Design review of a minibinder against a bacterial acetyltransferase

The target was a bacterial acetyltransferase, modelled with this sequence: MDDLEKMKSGAWCHAIRPQIGEALRRTEELMFRFNQLPPSSTAEREAILRGLFARLGRDCIIHSPFHCDFGTQIAIGDHFVGNYNLTILDEAPVTIGNHVFIGPNVGLYTVTHALDAGQRNAGIMRSRPITIGDDVWIGGNTVVMQGVRIGSGSVIGAGSVVTHDIPAGVIAFGNPCRVVRPITAADRIETVL

The starting minibinder was: MESIEEMLKRLKELGVDDDTINAIKVGLELVKLGNKSEKQRKDILESVRYIAEKRLKELEEEQ

A model of the two together, with the target as the first chain:
């Protein structure tokens, strides 16, 4: 496997390679353009993301600024909202389901550099995928670390550092992020429409 | 195929962190409450099985 394939698979790889640098620069140029467009340029903004992402479903909103390393390993379902300053480092796949809300200043980080400084300086890294199910809400100022799966229907409280998998249907928060309690029918509010 | 409860017992015997144990327990309790759709129950069980299996594999690889 070449280093790009190793990176996607989660194997330790040498990240300082011309082909990797070229892909990163291409995406950086696209994200610069995306983030300079006015919000009213909805068609062009959407076209940039659809041309870059592996999948982008219907009725998605991604506010600027938005940043990703490759974009090509990002798959997002329907009715996604990504608020301001979302950053996705997709050296490994990042998969997001339907009806997901992500608050501002959230980072999804698939990357791990080597802990040994010499290896890190030589460009040794690995990456592990992030998976977010359907109907998830991630509160602002949260980071989701490499290899984490967040189950459908869960709510991650603002300011969390998610270092472990979160099951479906729960409220979790903190640093490190911990499951606090299930979401139940008692959480349903009365609405007047 | 090993049940989630059998895996939970093994994880406890191996001294796995309380946060992992709690995450699995909460998911199992959610399924028992019975107020979830079939899809929701499936999602919960799959998420909990995934967590348990992943942690057991990690511990086996450490040995």
């Amino acid at each position: 496997m070449d280093d790009l394939e190793k990176m996607k698979s989660g194997a330790w790889c040498h990240a300082i390679r011309p082909q990797i640098g070229e892909a990163l620069r291409r995406t950086e140029e696209l994200m610069f353009r995306f983030n300079q467009l006015p919000p009213s340029s909805t068609a062009e903004r959407e076209a940039i993301l659809r041309g870059l992402f592996a999948r982008l479903g219907r009725d998605c909103i991604i506010h600027s600024p938005f940043h990703c390393d490759f974009g090509t390993q990002i798959a997002i379902g329907d009715h996604f909202v990504g608020n301001y300053n979302l950053t996705i480092l997709d050296e490994a796949p990042v998969t997001i389901g339907n009806h997901v809300f992500i608050g501002p200043n959230v980072g999804l980080y698939t990357v791990t550099h080597a802990l040994d400084a010499g290896q890190r300086n030589a460009g040794i890294m690995r990456s592990r995928p992030i998976t977010i199910g359907d109907d998830v809400w991630i509160g602002g100022n949260t980071v989701v670390m490499q290899g984490v799966r967040i189950g459908s229907g869960s709510v991650i409280g603002a300011g969390s550092v998610v270092t472990h998998d979160i099951p479906a249907g729960v409220i979790a928060f903190g640093n490190p992020c911990r499951v606090v309690r299930p979401i139940t029918a008692a959480d349903r509010i009365e609405t007047v429409l | 195929m090993e049940s989630i409860e059998e895996m939970l017992k093994r994880l406890k015997e191996l001294g796995v962190d309380d946060d992992t144990i709690n995450a699995i327990k909460v998911g199992l309790e959610l399924v028992k409450l019975g107020n979830k759709s079939e899809k929701q129950r499936k999602d919960i069980l799959e998420s909990v099985r995934y967590i348990a299996e992943k942690r057991l594999k990690e511990l086996e690889e450490e040995q």

All structures and binding outcomes here were predicted by computation, and none was measured.

Trial 1 made the edit E29K in the binder's second helix, and the design was predicted to bind better. Neither the glutamate nor the lysine kept a steady hold on the target, so direct contacts did not explain the gain. The charge reversal may have acted at longer range or within the binder. This variant became the current lead.

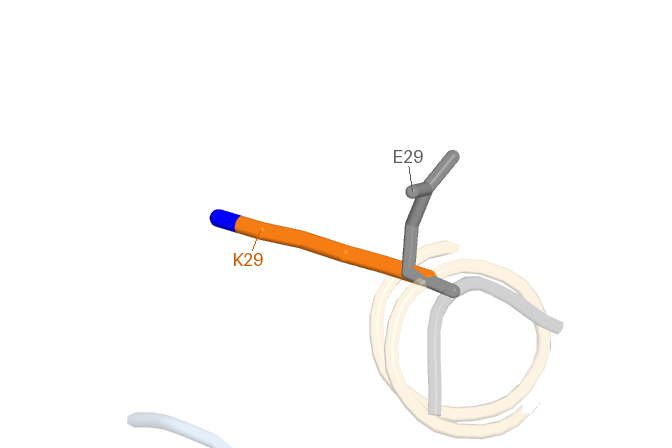
E29K, with the old side chain gray and the new one orange; target residues, blue in other close-ups, are too distant to be drawn. Here and below, any dashes link polar atoms that lie close in one sampled model; the text goes by what most predictions agree on, which may be fewer bonds.

In trial 2, K54R in the third helix left predicted binding about the same. Like lysine, arginine hydrogen-bonded to the backbone of target G147 and lay against target D165 in a salt bridge. It also came near the like charge of target R128. Either basic side chain seemed to serve, and K54 stayed.

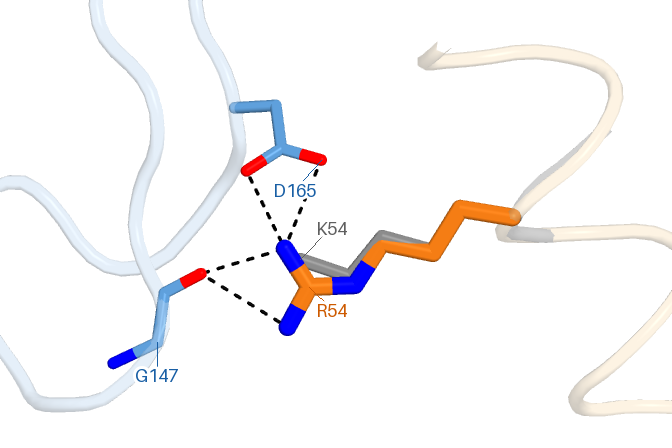
K54R beside target G147 and D165.

Trial 3, L30M in the second helix, was predicted to bind better. Leucine had rested on target G169 and P182, whereas methionine lay against V170 and P182. Its flexible, nonpolar chain may have fitted this hydrophobic patch more closely. Binder E46 also gained a salt bridge to target R149. The edit was carried forward.

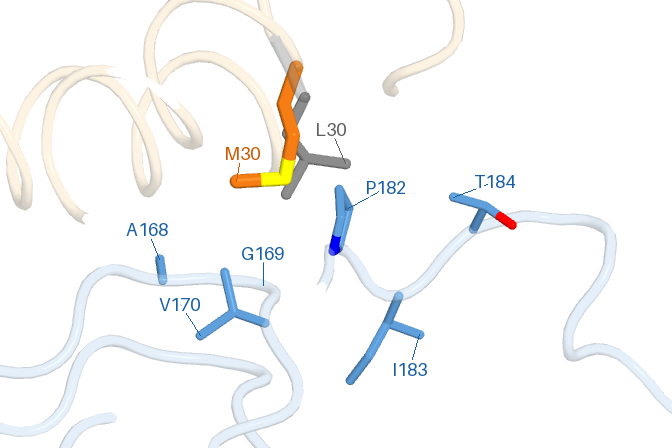
L30M among target G169, V170, P182 and their neighbours.

With V31S in trial 4, the design was predicted to bind far worse, and valine was retained. Neither side chain at this second-helix position made steady target contact. However, binder M30 shifted from target V170 to G169, and binder I44 came away from target A168. Valine may have supported the binder's own helix packing in a way that small, polar serine could not.

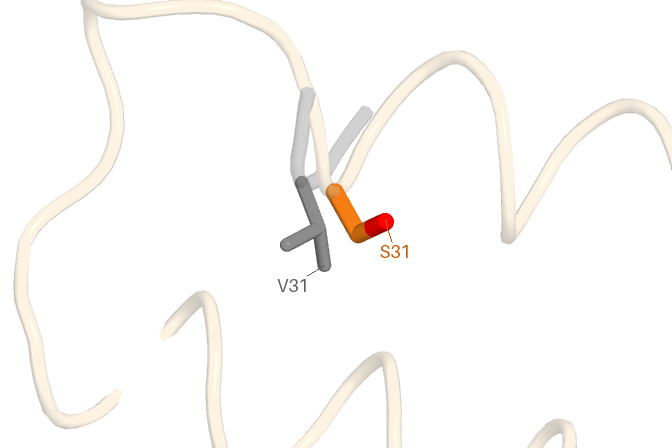
V31S, with no target residue near enough to be drawn.

Trial 5 placed N35D in the loop between the second and third helices and was predicted to bind better. Asparagine had no lasting target contact, but aspartate settled against target A185 and hydrogen-bonded to its backbone, plausibly anchoring the loop. Binder M30 regained target G169, while the salt bridge from binder E46 to target R149 disappeared. N35D joined the current lead.

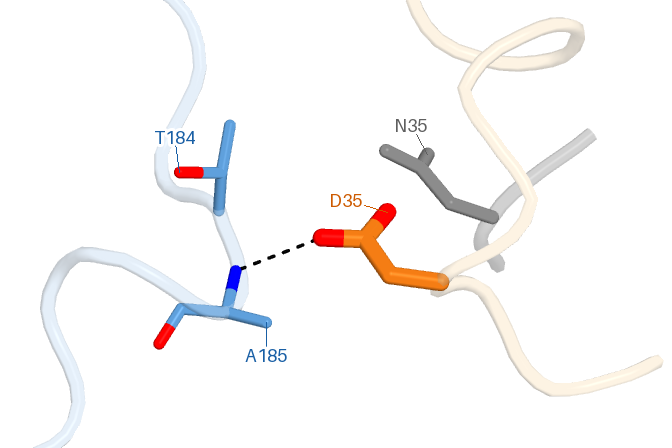
N35D next to target T184 and A185.

The edit in trial 6 was A23Y, in the second helix, and predicted binding was worse. Alanine had sat against target P167. Tyrosine kept that contact and reached target V179, also bonding to its backbone, but binder V26 lost its own contact with V179. The large ring may have displaced more useful packing than it supplied, and it was not kept.

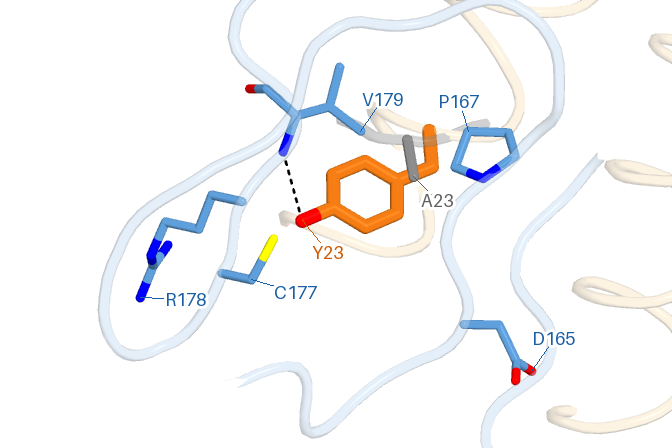
A23Y with target D165, P167, C177, R178 and V179.

Trial 7 tested V26A, one turn further along, and was predicted to bind worse. Valine had nestled against target V179 and P182, while alanine only grazed V179. Removing two methyl groups probably left this nonpolar surface poorly covered. The current lead kept V26.

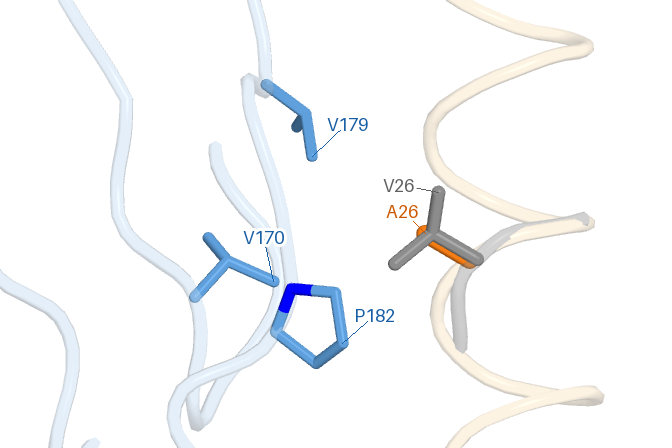
V26A facing target V170, V179 and P182.

In trial 8, the loop edit K36F gave a design predicted to bind worse, which was set aside. Lysine had hydrogen-bonded to the backbone of target I183. Phenylalanine, whose ring cannot donate such a bond, merely brushed target I183 and T184. Binder D35 also lost both its bond and its packing with target A185, suggesting that the adjacent loop contacts depended on one another.

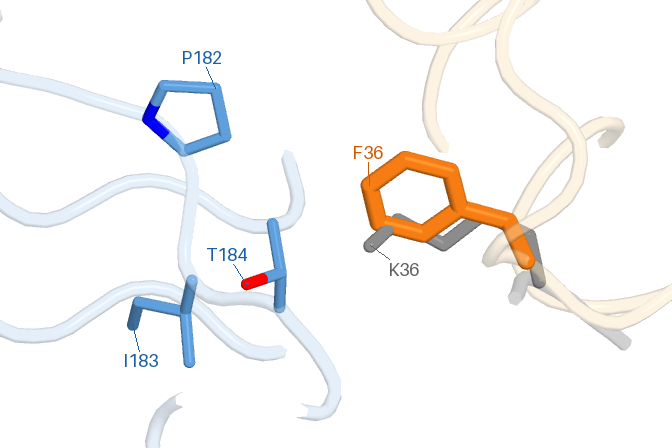
K36F near target P182, I183 and T184.

Trial 9 introduced K39I in the third helix and was predicted to bind far worse. In the current lead, lysine made only glancing contact with target D134, although the pair had formed a salt bridge in the starting design. With isoleucine, the binder could not be placed reliably on the target. Lost charge attraction or a disturbed helix might have contributed, but so faint a contact did not explain so large a drop. K39 remained.

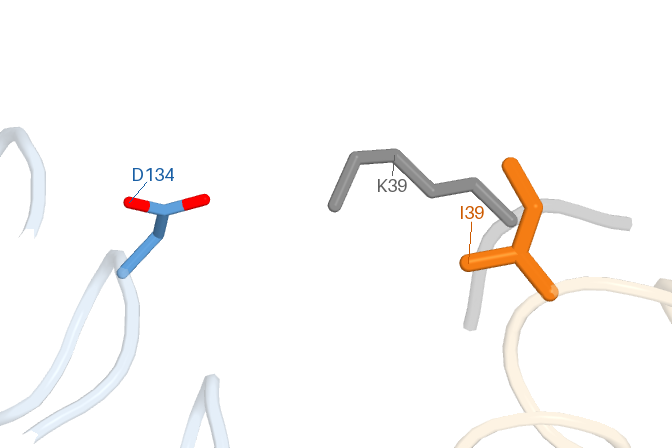
K39I laid onto the earlier design's pose, beside target D134.

Trial 10 combined I21V, A23S and L33M, all in the second helix, and was predicted to bind better. Binder position 21 had no steady target contact before or after, and serine lay against target P167 as alanine had. Methionine packed against target T184, which leucine had scarcely reached. That was the clearest change in contacts, but the gain could not be assigned to any one edit. All three entered the current lead.

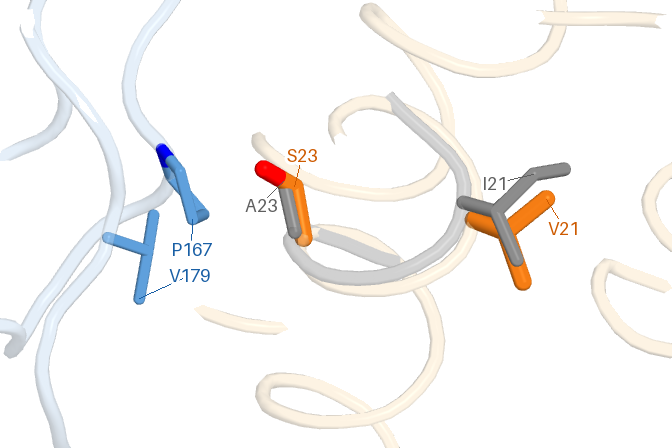
A23S and I21V, shown with target P167 and V179.

For trial 11, K36L in the loop came with D43V and K54R in the third helix, and predicted binding was far worse. No dependable bound arrangement emerged. Previously, binder K36 had bonded to the backbone of target I183, binder D43 had rested on target S152, and binder K54 had engaged target G147 and D165. Since K54R alone had been tolerated earlier, the two swaps from charged to nonpolar residues were likelier causes. None was kept.

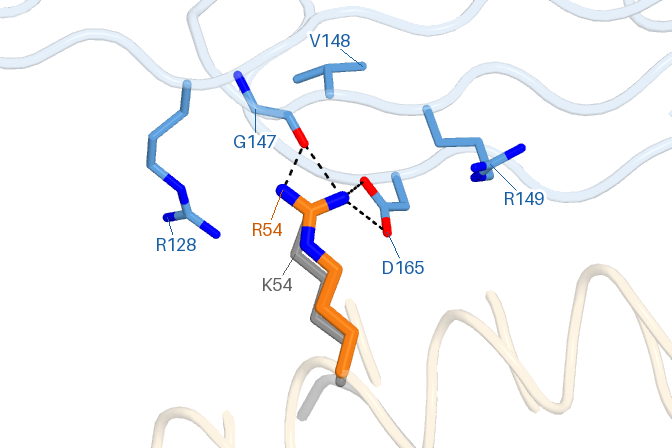
K54R with target R128, G147, V148, R149 and D165.

K36S alone, in trial 12, was predicted to bind worse. Serine lost the backbone bond to target I183 and found no steady replacement. Binder M30, M33 and D35 also lost their packing against target V170, T184 and A185, respectively. Serine can donate a hydrogen bond but probably lacked the reach, so both length and chemistry appeared to matter. Lysine was retained.

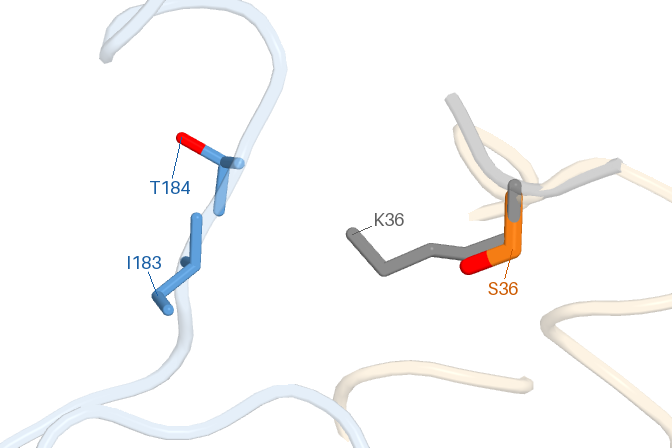
K36S beside target I183 and T184.

Trial 13 brought together V26L, M33F and D35I, a combination predicted to bind worse. Leucine kept valine's contact with target P182 but lost V179, and phenylalanine gave up methionine's contact with target T184. Isoleucine lost aspartate's hold on target A185 and only skimmed I183, while binder K36 no longer bonded to that residue's backbone. The losses spanned the second helix and loop, so no single edit could be blamed. The current lead was unchanged.

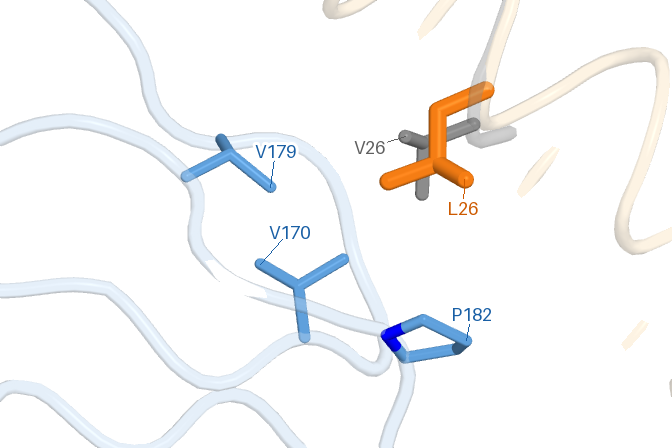
V26L facing target V170, V179 and P182.

In trial 14, D19T near the start of the second helix was predicted to bind about as well as the current lead. Aspartate had lain against target R178 in a salt bridge, whereas threonine hydrogen-bonded to R178 and touched target H164. Binder N22 gained a bond to the backbone of target V179, but binder M33 and D43 left target T184 and S152. Gains and losses may have cancelled, and D19 stayed.

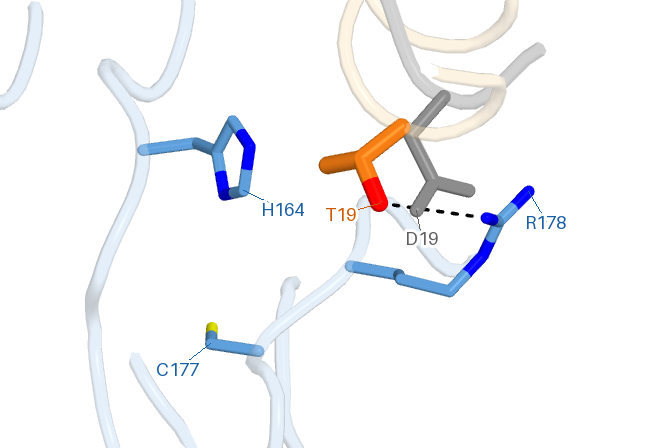
D19T with target H164, C177 and R178.

Trial 15 restored the original alanine through S23A, with no clear change in predicted binding. Both residues sat on target P167, and with alanine, binder N22 bonded to the backbone of target V179. Taken with the tyrosine result, this suggested that small size mattered more here than the hydroxyl. The current lead kept serine.

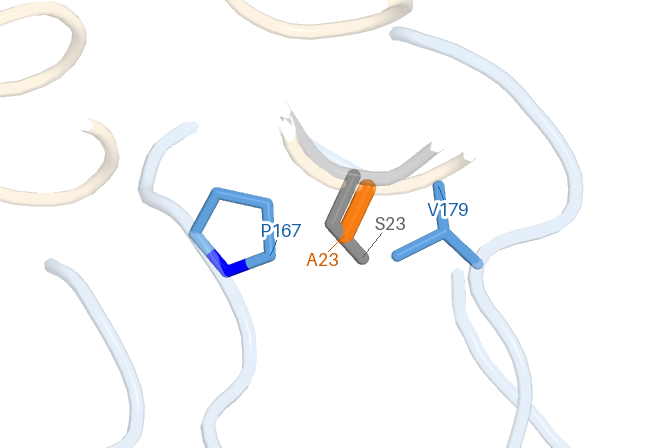
S23A near target P167 and V179.

Trial 16 tested D19Y, and predicted binding again held level. Tyrosine traded the salt bridge with target R178 for packing across target H164, P176 and R178. As with threonine, binder N22 gained its bond to target V179, while binder M33 and D43 lost target T184 and S152. Broader contact at this end seemed to come at a cost elsewhere, and the edit was not adopted.

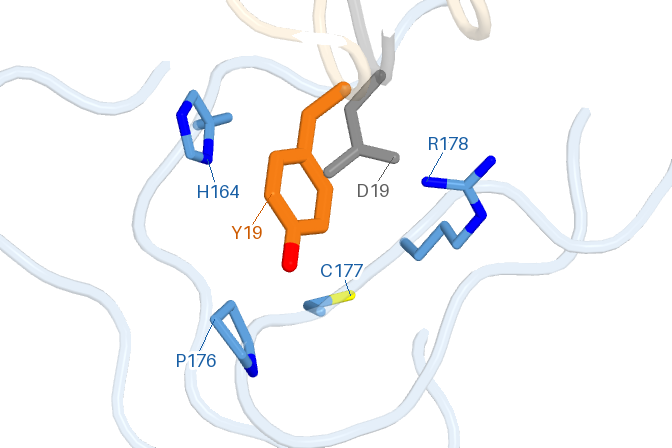
D19Y among target H164, P176, C177 and R178.

With N22H in the second helix, trial 17 was predicted to bind much the same. Asparagine had made only light contact with target V179, whereas histidine leaned on it and hydrogen-bonded to its backbone. Burying a polar group can cost about as much as its new bond returns, which may explain the lack of benefit. N22 remained.

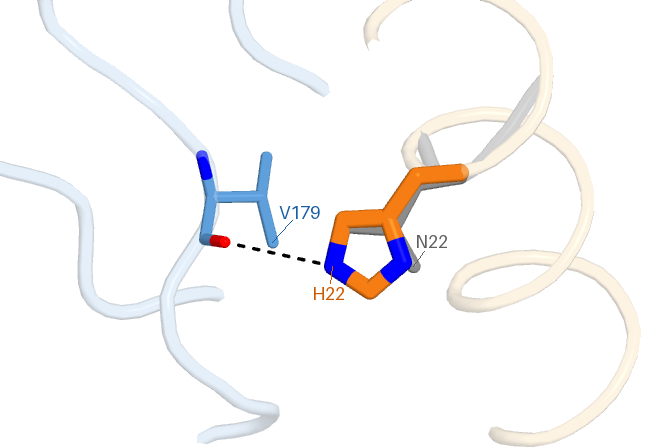
N22H beside target V179.

Trial 18 combined S23D, K36R and S47T and was predicted to bind far worse, with no trustworthy placement on the target. In the current lead, binder S23 touched target P167, and binder K36 bonded to target I183. Binder S47, in the third helix, fitted against target P167 and A168 and bonded to the latter's backbone. A charge beside the proline, a bulkier loop residue or threonine's extra methyl could each have interfered, but their effects were not separated. All three were dropped.

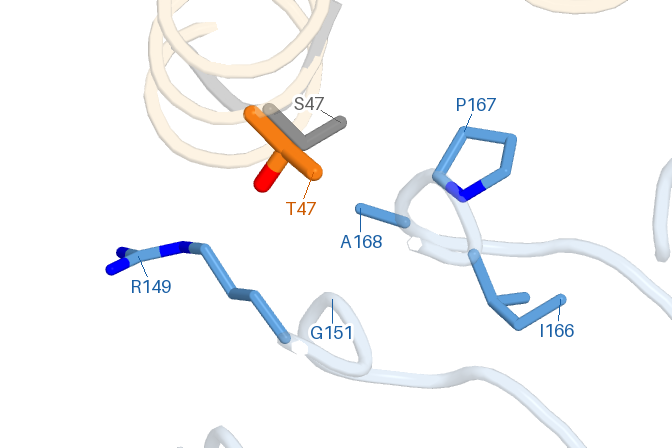
S47T with target R149, G151, I166, P167 and A168.

The best design overall came from trial 10 and carried I21V, A23S, E29K, L30M, L33M and N35D. It was predicted to bind far better than the starting design, with a confidently modelled interface. Its sequence was: MESIEEMLKRLKELGVDDDTVNSIKVGLKMVKMGDKSEKQRKDILESVRYIAEKRLKELEEEQ

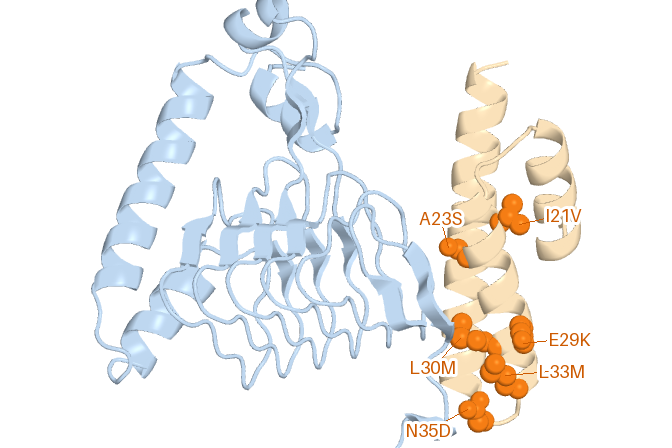
The whole final complex, with the target pale blue, the binder pale orange and side chains that differ from the start as orange spheres.

The predictions favored closely fitted nonpolar packing on target V170, V179 and P182, supplied by binder V26 and M30, with a small alanine or serine at binder position 23 against target P167. In the binder's loop, they favored D35 and the long, hydrogen-bonding K36, which held the target backbone at A185 and I183. The best design also set binder M33 on target T184, and binder D43, I44, S47, Y50 and I51 across target R149, S152, D165, P167 and A168, although none was tested alone. Either lysine or arginine suited binder position 54 opposite target D165, and binder positions 19 and 22 accepted the edits tried without benefit.

The predictions disfavored a bulky ring at binder position 23, a shorter side chain at 26, and every design that replaced K36. They also favored keeping binder V31 and K39, which made little or no target contact but whose replacement by serine and isoleucine, respectively, brought large predicted losses in binding.